Scientist: A lysine on a helix of the sulfur carrier protein ThiS, from Bacillota, offers an antibody a charge, a hydrocarbon stem and a backbone to hydrogen-bond with. It lies in this target sequence: MIVNGKEKKQETPISLTEFLTREGYDGQRVAVEKNGEIIPRAKHPDIQLSDIDTLEIVHFVGGG

The starting antibody Fv is: VH: QITLKESGPTLVKPTQTLTLTCTFSGFSFNTGGLQMSWIRQPPGKALEWLASIGSSDSKLNNPSLKSRLTVTKDTSKNQVVLTMTNMDPVDTATYYCAREVLNIKRNERDDIWGQGTLVTVSS VL: DIQMTQSPSSLSTSVGDRVTITCRASQDVFNLVAWYQQKPGKAPKLLIYAADRLASGVASRFSGSGSGTDFTFTISSLQPEDVATYFCQQDLVEPETFGQGTKLEIK

Here is the predicted structure of the unmutated complex.
């Protein structure tokens, strides 16, 4: 898996929400692009990540 | 063929609890990227998102409505249920059930809405 | 909450005309803007998602563009069946929010 241009191994599937928490991101303050697609924050718990995925994670000030 | 149908009371008194059921067919809750939502539209006003429930049983409520909302699913009955407590005349609206599936690999989004049900809140 | 400010609030034009409706988000929503059509007495129908992608089964005269905060919806050649109210929506963050709508009529 590539995260912000860096290789990071992901041996088992993980939800996007779990990944963000494990890596120390504030899920309420980031936007995530998975494989070229911006993922709605509401869908983060339902999105599974695998070792073939590419993520771009950016910090933003979101509502709420 | 995918269908969604909202059912429940059309008239509710102030302070009562509203329970609405969305019964659907033509898909299952284990569809990847699935989200089921409740959205309302007061007469002549904008749509307002209320609550959503995802395939992983993840639940989201509109913070402006706080603890008034509960969304649940029953996979055996193909139903999503909205409960809204302490109803008020300002809650008079058409209530819609909606299905969204996001297929990220194919860059596709598929939305289907029910016909809606008008709920009038009046004494 | 992210406010979606839609313009104009109503529009009256002729069959065959180009129609343009705009939507501005109060903060960056990337490309996560959708456009819906709602005919009187009916549920909204998705036309455009991710700012510029045509939903399945939707006529090619409908299009969208924009990113960040400024978004545009276009009907290239208005047809009689396009009389409806049109809404933009952001779904980057909850609560998902909608524009107030543009009522489209034929002269």
């Amino acid at each position: 898996m590539i995260v912000n241009g860096k290789e990071k191994k992901q041996e088992t599937p993980i939800s996007l929400t779990e990944f963000l928490t494990r890596e120390g991101y504030d899920g309420q303050r980031v936007a995530v692009e998975k494989n070229g697609e911006i993922i709605p924050r509401a869908k983060h718990p339902d999105i599974q990540l695998s070792d073939i995925d590419t993520l771009e994670i950016v910090h933003f000030v979101g509502g709420g | 063929q995918i269908t969604l149908k909202e059912s429940g009371p059309t008239l509710v008194k102030p302070t009562q609890t509203l329970t609405l059921t969305c019964t659907f067919s033509g898909f299952s809750f284990n569809t990847g990227g699935l989200q089921m939502s409740w959205i309302r539209q007061p007469p002549g006003k904008a749509l307002e998102w209320l609550a959503s429930i995802g395939s992983s049983d993840s639940k989201l409520n509109n913070p402006s409505l706080k603890s008034r909302l509960t969304v649940t699913k029953d996979t055996s009955k193909n139903q999503v249920v909205l409960t809204m407590t302490n109803m008020d005349p300002v809650d008079t609206a058409t209530y819609y059930c909606a299905r969204e599936v996001l297929n990220i690999k194919r860059n596709e989004r598929d939305d289907i809405w029910g016909q809606g049900t008008l709920v009038t809140v009046s004494s | 909450d992210i406010q979606m400010t839609q313009s104009p609030s109503s529009l009256s034009t002729s069959v065959g005309d180009r129609v343009t409706i705009t939507c501005r988000a109060s903060q960056d929503v990337f490309n996560l803007v959708a456009w819906y059509q709602q005919k009187p007495g009916k549920a909204p129908k998705l036309l455009i998602y991710a700012a510029d992608r045509l939903a399945s089964g939707v006529a090619s005269r409908f299009s969208g563009s924009g990113s960040g905060t400024d978004f545009t919806f276009t009907i290239s050649s208005l047809q009689p069946e396009d009389v409806a109210t049109y809404f933009c929506q952001q779904d980057l963050v909850e609560p998902e929010t909608f524009g107030q709508g543009t009522k489209l009529e034929i002269k």

Colleague: That is target Lys43, numbering sequentially along each chain rather than by an antibody scheme. The structures, and whether a substitution helps, harms or preserves binding, are computed rather than measured.

Scientist: Does valine in place of light-chain Glu94 bind less well than the start?

Colleague: Yes, it is predicted to bind less well. Glutamate forms a salt bridge with target Arg41, which valine cannot do, and the variant has no reliable pose. The start remains our template, the best design so far.

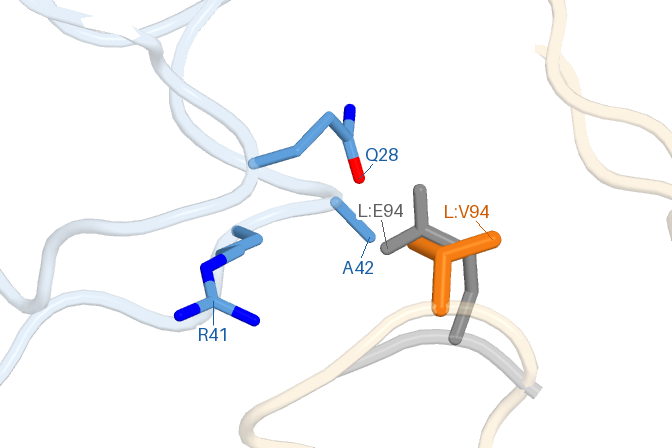
Valine in place of light-chain Glu94 near target Gln28, Arg41 and Ala42, with the old side chain gray, the new orange and the target blue. Throughout, dashed lines are the polar contacts of just the one model drawn; some don't hold up in repeat predictions, and the text doesn't count them.

Scientist: What do alanine in place of heavy-chain Gly54 and aspartate in place of heavy-chain Ser55 do?

Colleague: They greatly weaken predicted binding. Both original residues only graze target Asp46, and the variant's placement is uncertain. Crowding or repulsion between acids could be responsible.

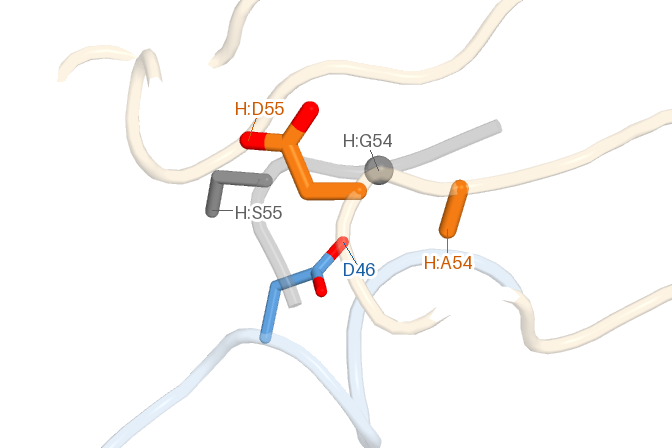
Alanine and aspartate in place of heavy-chain Gly54 and Ser55, near target Asp46.

Scientist: Is arginine in place of heavy-chain Asn107 better, worse or a tie?

Colleague: Far better in the predictions, and it becomes the template. In CDR-H3, asparagine hydrogen-bonds to target Glu37 and rests against it. Arginine keeps the packing, forms a salt bridge and reaches the backbone of target Asn35. The charge pairing probably outweighs the packing lost between heavy-chain Glu100 and target Lys43.

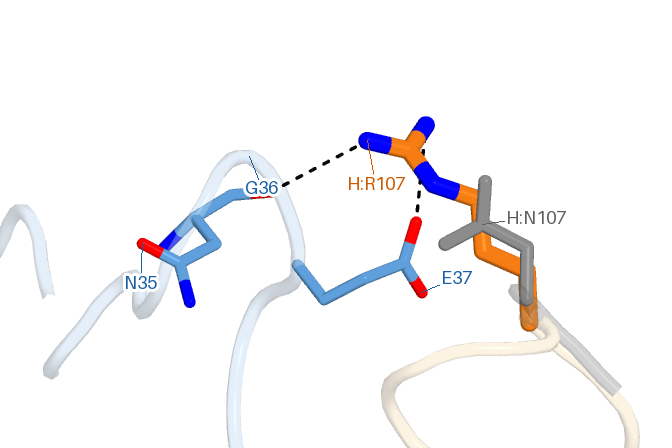
Arginine in place of heavy-chain Asn107, near target Asn35, Gly36 and Glu37.

Scientist: Does methionine in place of light-chain Phe30 bind less well than this template?

Colleague: Yes, modelled binding is far weaker. The CDR-L1 ring covers target Ala31, Ile38 and Phe60, while methionine misses Phe60. Despite new heavy-chain contacts elsewhere, this nonpolar patch seems to prefer phenylalanine.

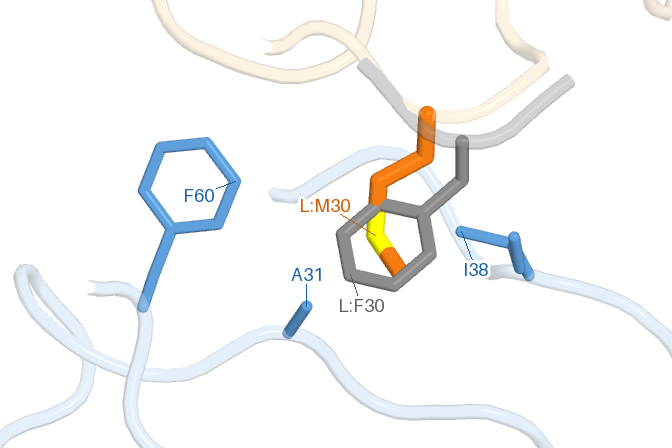
Methionine in place of light-chain Phe30, near target Ala31, Ile38 and Phe60.

Scientist: What happens with leucine in place of heavy-chain Gly33 and aspartate in place of heavy-chain Glu100?

Colleague: Predicted binding strengthens, and both enter the template. Glycine hardly meets target Lys43, whereas leucine makes a backbone hydrogen bond to it and lies against target Asp46 and Ile47. Aspartate preserves the Lys43 salt bridge, though heavy-chain Leu102 loses target Pro40. The added packing may help, but neither substitution is tested alone.

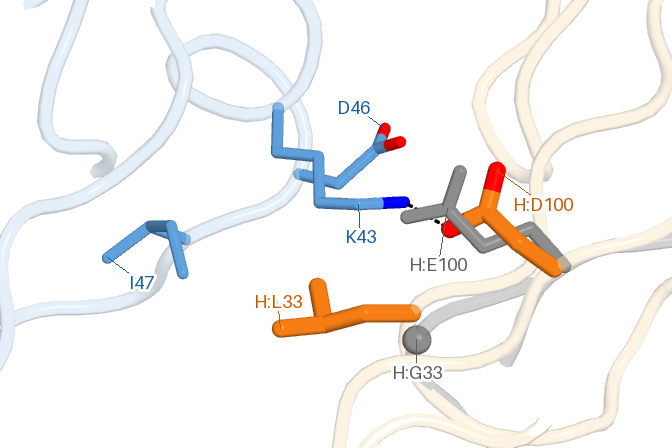
Leucine and aspartate in place of heavy-chain Gly33 and Glu100, near target Lys43, Asp46 and Ile47.

Scientist: How would you rate glutamate in place of heavy-chain Ser56 with lysine in place of light-chain Leu92?

Colleague: Far worse, by prediction, with no dependable pose. Serine hydrogen-bonds to target Asp46, which glutamate might repel. Leucine pairs backbones with target Arg41 and leans on target Phe60, where a charge may fit poorly.

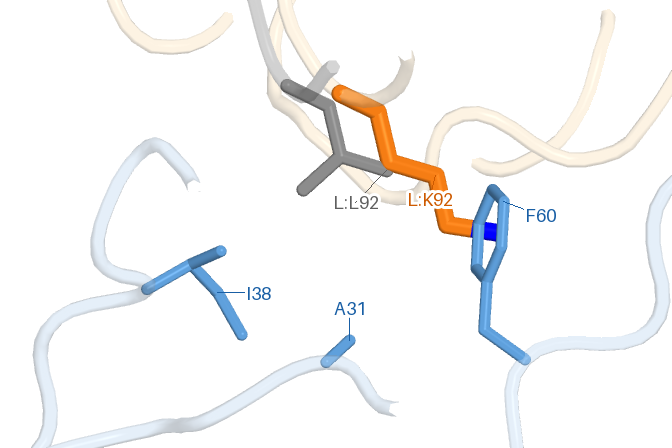
Lysine in place of light-chain Leu92, overlaid on the template's pose, near target Ala31, Ile38 and Phe60.

Scientist: Does binding fall with tryptophan in place of light-chain Phe30 and asparagine in place of light-chain Leu92?

Colleague: Yes, computed binding falls sharply, and no clear pose emerges. Both original residues touch target Phe60, so a bulkier ring, a polar amide or both may disrupt that patch.

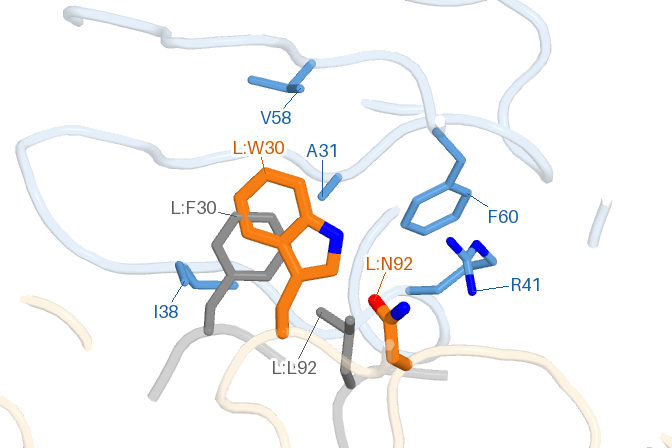
Tryptophan and asparagine in place of light-chain Phe30 and Leu92, near target Ile38, Arg41 and Phe60.

Scientist: What does leucine in place of heavy-chain Ser56 do?

Colleague: It weakens predicted binding. Serine's hydrogen bonds to target Asp46 give way to simple packing, and heavy-chain Leu33 loses its bond to target Lys43. A small hydroxyl apparently suits this carboxylate better.

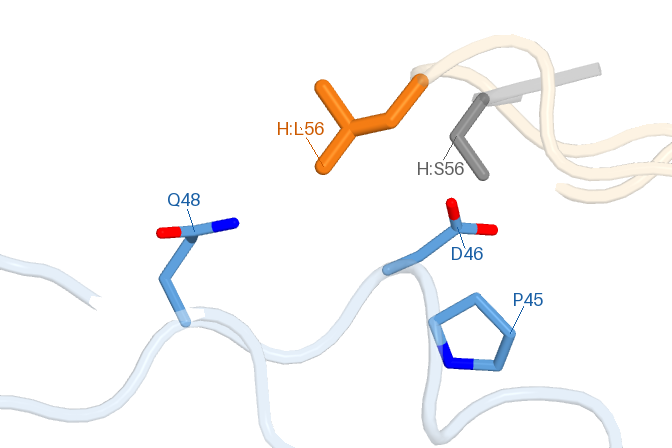
Leucine in place of heavy-chain Ser56, near target Pro45, Asp46 and Gln48.

Scientist: Better, worse or a tie for phenylalanine in place of heavy-chain Leu33 with tyrosine in place of light-chain Asp28?

Colleague: Worse, as modelled. Phenylalanine keeps target Ile47 but loses the Asp46 packing and Lys43 bond, although heavy-chain Gln35 gains a bond to target Ala42. Light-chain position 28 only brushes target Phe60 either way. That suggests the phenylalanine fits poorly, without isolating it.

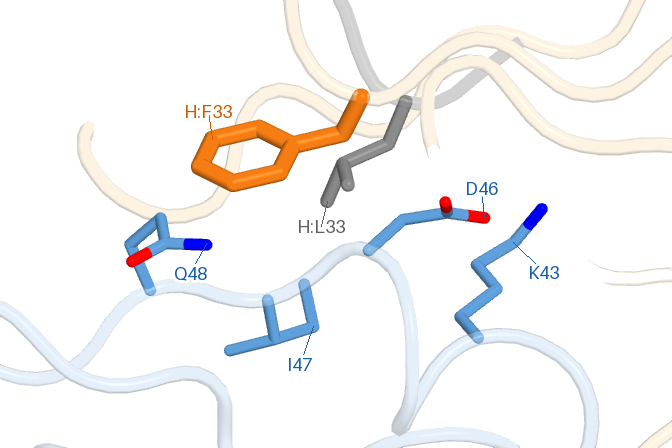
Phenylalanine in place of heavy-chain Leu33, near target Lys43, Asp46 and Ile47.

Scientist: Does glutamate in place of heavy-chain Gln35 bind less well?

Colleague: Yes, that is the prediction. Glutamine scarcely reaches target Ala42 and Lys43, while glutamate forms a salt bridge with Lys43, and light-chain Glu94 gains contact with Ala42. These gains do not explain the decline.

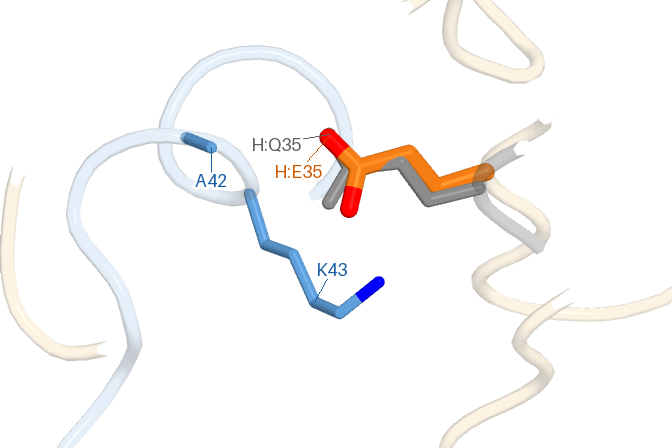
Glutamate in place of heavy-chain Gln35, near target Ala42 and Lys43.

Scientist: How does glutamine in place of light-chain Val93 affect binding?

Colleague: It is expected to weaken it. In CDR-L3, valine sits against target Arg41 and Phe60. Glutamine keeps only Arg41, and light-chain Gln27 loses target Gly62. A compact nonpolar group probably suits the aromatic neighbour better.

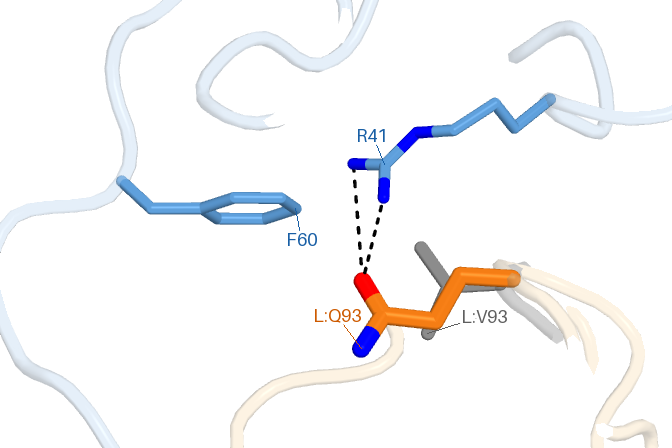
Glutamine in place of light-chain Val93, near target Arg41 and Phe60.

Scientist: Where does lysine in place of heavy-chain Arg107 with glutamate in place of light-chain Leu92 rank?

Colleague: It is predicted to be far worse, with no trustworthy pose. Lysine keeps the charge that pairs arginine with target Glu37, but changes its geometry. Glutamate puts an acid where leucine meets target Phe60. Either could contribute.

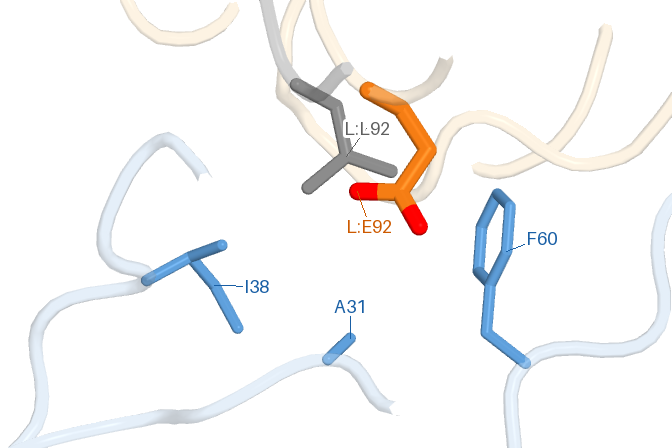
Glutamate in place of light-chain Leu92, overlaid on the template's pose, near target Ala31, Ile38 and Phe60.

Scientist: Does methionine in place of light-chain Leu32 reduce binding?

Colleague: No, predicted binding is about the same. Both side chains nestle against target Ile38 and Pro40, so either nonpolar shape seems adequate. The template keeps leucine.

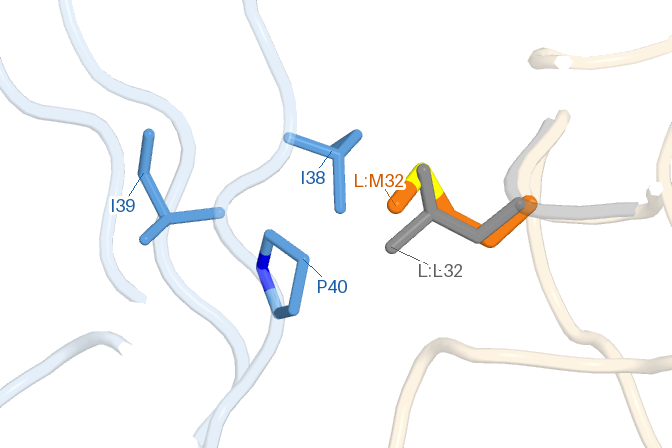
Methionine in place of light-chain Leu32, near target Ile38, Ile39 and Pro40.

Scientist: What comes of tyrosine in place of both heavy-chain Ser55 and light-chain Arg53?

Colleague: Computed binding weakens. The heavy-chain tyrosine turns a faint contact with target Asp46 into a backbone hydrogen bond. The light-chain tyrosine gives up the salt bridge to target Glu37 and finds no stable partner, which is plausibly the larger effect.

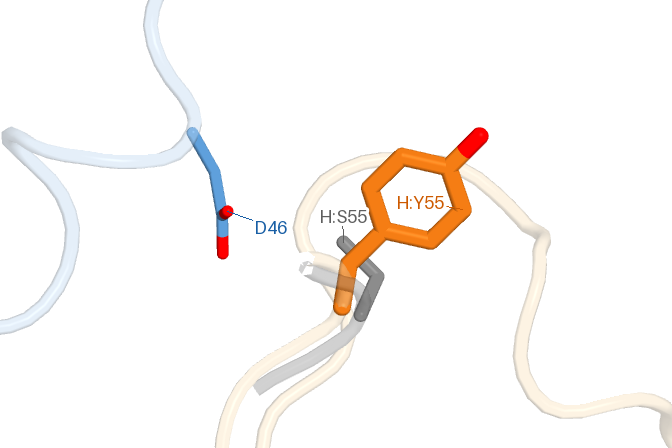
Tyrosine in place of heavy-chain Ser55, near target Asp46.

Scientist: Is tyrosine in place of light-chain Asp91 better, worse or level?

Colleague: Better, by prediction, and it joins the template. Aspartate only skims target Pro40, whereas tyrosine packs against it, as aromatic rings often do with proline. Heavy-chain Leu102 also regains Pro40, and heavy-chain Ser55 gains a backbone hydrogen bond to target Asp46.

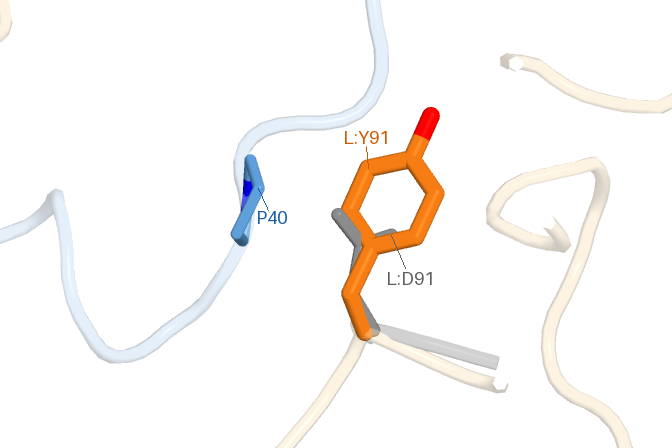
Tyrosine in place of light-chain Asp91, near target Pro40.

Scientist: Does serine in place of heavy-chain Gly54 bind less well?

Colleague: No, about as well in the modelling. Serine hydrogen-bonds to target Asp46, which glycine hardly touches, but heavy-chain Ser55 loses its own bond there. The changes may cancel, and glycine stays.

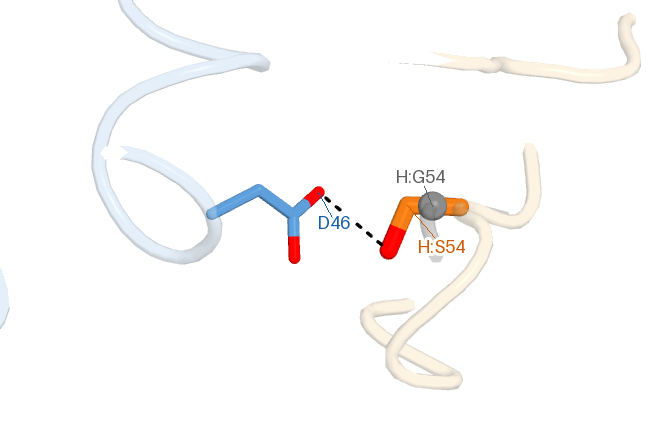
Serine in place of heavy-chain Gly54, near target Asp46.

Scientist: What does threonine in place of heavy-chain Arg107 do?

Colleague: It lowers predicted binding. Threonine still touches target Glu37 but cannot form the salt bridge, and heavy-chain Ser55 loses its bond to target Asp46. Packing alone seems a poor substitute for arginine's charge and reach.

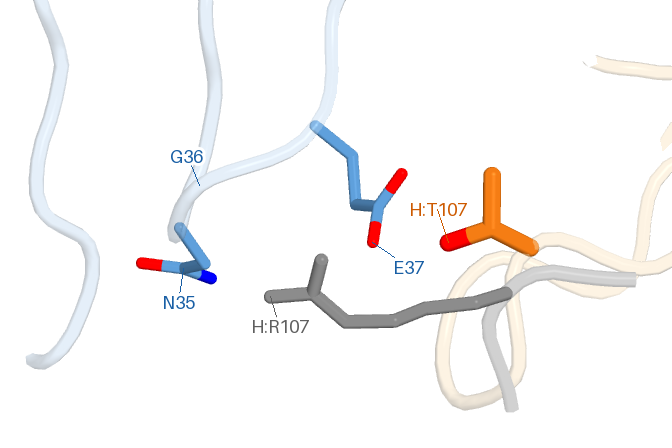
Threonine in place of heavy-chain Arg107, near target Asn35, Gly36 and Glu37.

Scientist: Which design ranks highest overall?

Colleague: The one with leucine, aspartate and arginine in place of heavy-chain Gly33, Glu100 and Asn107, and tyrosine in place of light-chain Asp91. It is predicted to bind far better than the start, with a confidently modelled interface. Its sequence is: VH: QITLKESGPTLVKPTQTLTLTCTFSGFSFNTGLLQMSWIRQPPGKALEWLASIGSSDSKLNNPSLKSRLTVTKDTSKNQVVLTMTNMDPVDTATYYCARDVLNIKRRERDDIWGQGTLVTVSS VL: DIQMTQSPSSLSTSVGDRVTITCRASQDVFNLVAWYQQKPGKAPKLLIYAADRLASGVASRFSGSGSGTDFTFTISSLQPEDVATYFCQQYLVEPETFGQGTKLEIK

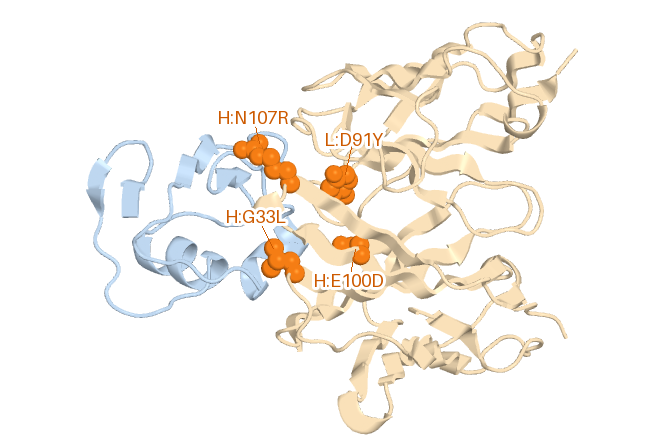
The whole final complex, with the target pale blue, the binder pale orange and side chains that differ from the start as orange spheres.

Scientist: So what does this target want from a binder?

Colleague: The predictions favor matched charges: heavy-chain Arg107 and light-chain Arg53 for target Glu37, light-chain Glu94 for target Arg41, and an acid at heavy-chain position 100 for target Lys43. They favor nonpolar cover from light-chain Phe30, Leu92 and Val93 across target Ala31, Ile38 and Phe60. Around target Pro40, they favor heavy-chain Leu102, light-chain Tyr91, and leucine or methionine at light-chain position 32. Target Asp46 is best served by hydrogen bonds from small heavy-chain Ser56, with heavy-chain Leu33 packed alongside.

They argue against dropping those salt bridges, putting polar groups against target Phe60, adding bulk at heavy-chain position 56, or adding another acid beside target Lys43. Acids near target Asp46 and larger rings at heavy-chain position 33 or light-chain position 30 also look unfavorable, though that evidence comes only from paired substitutions.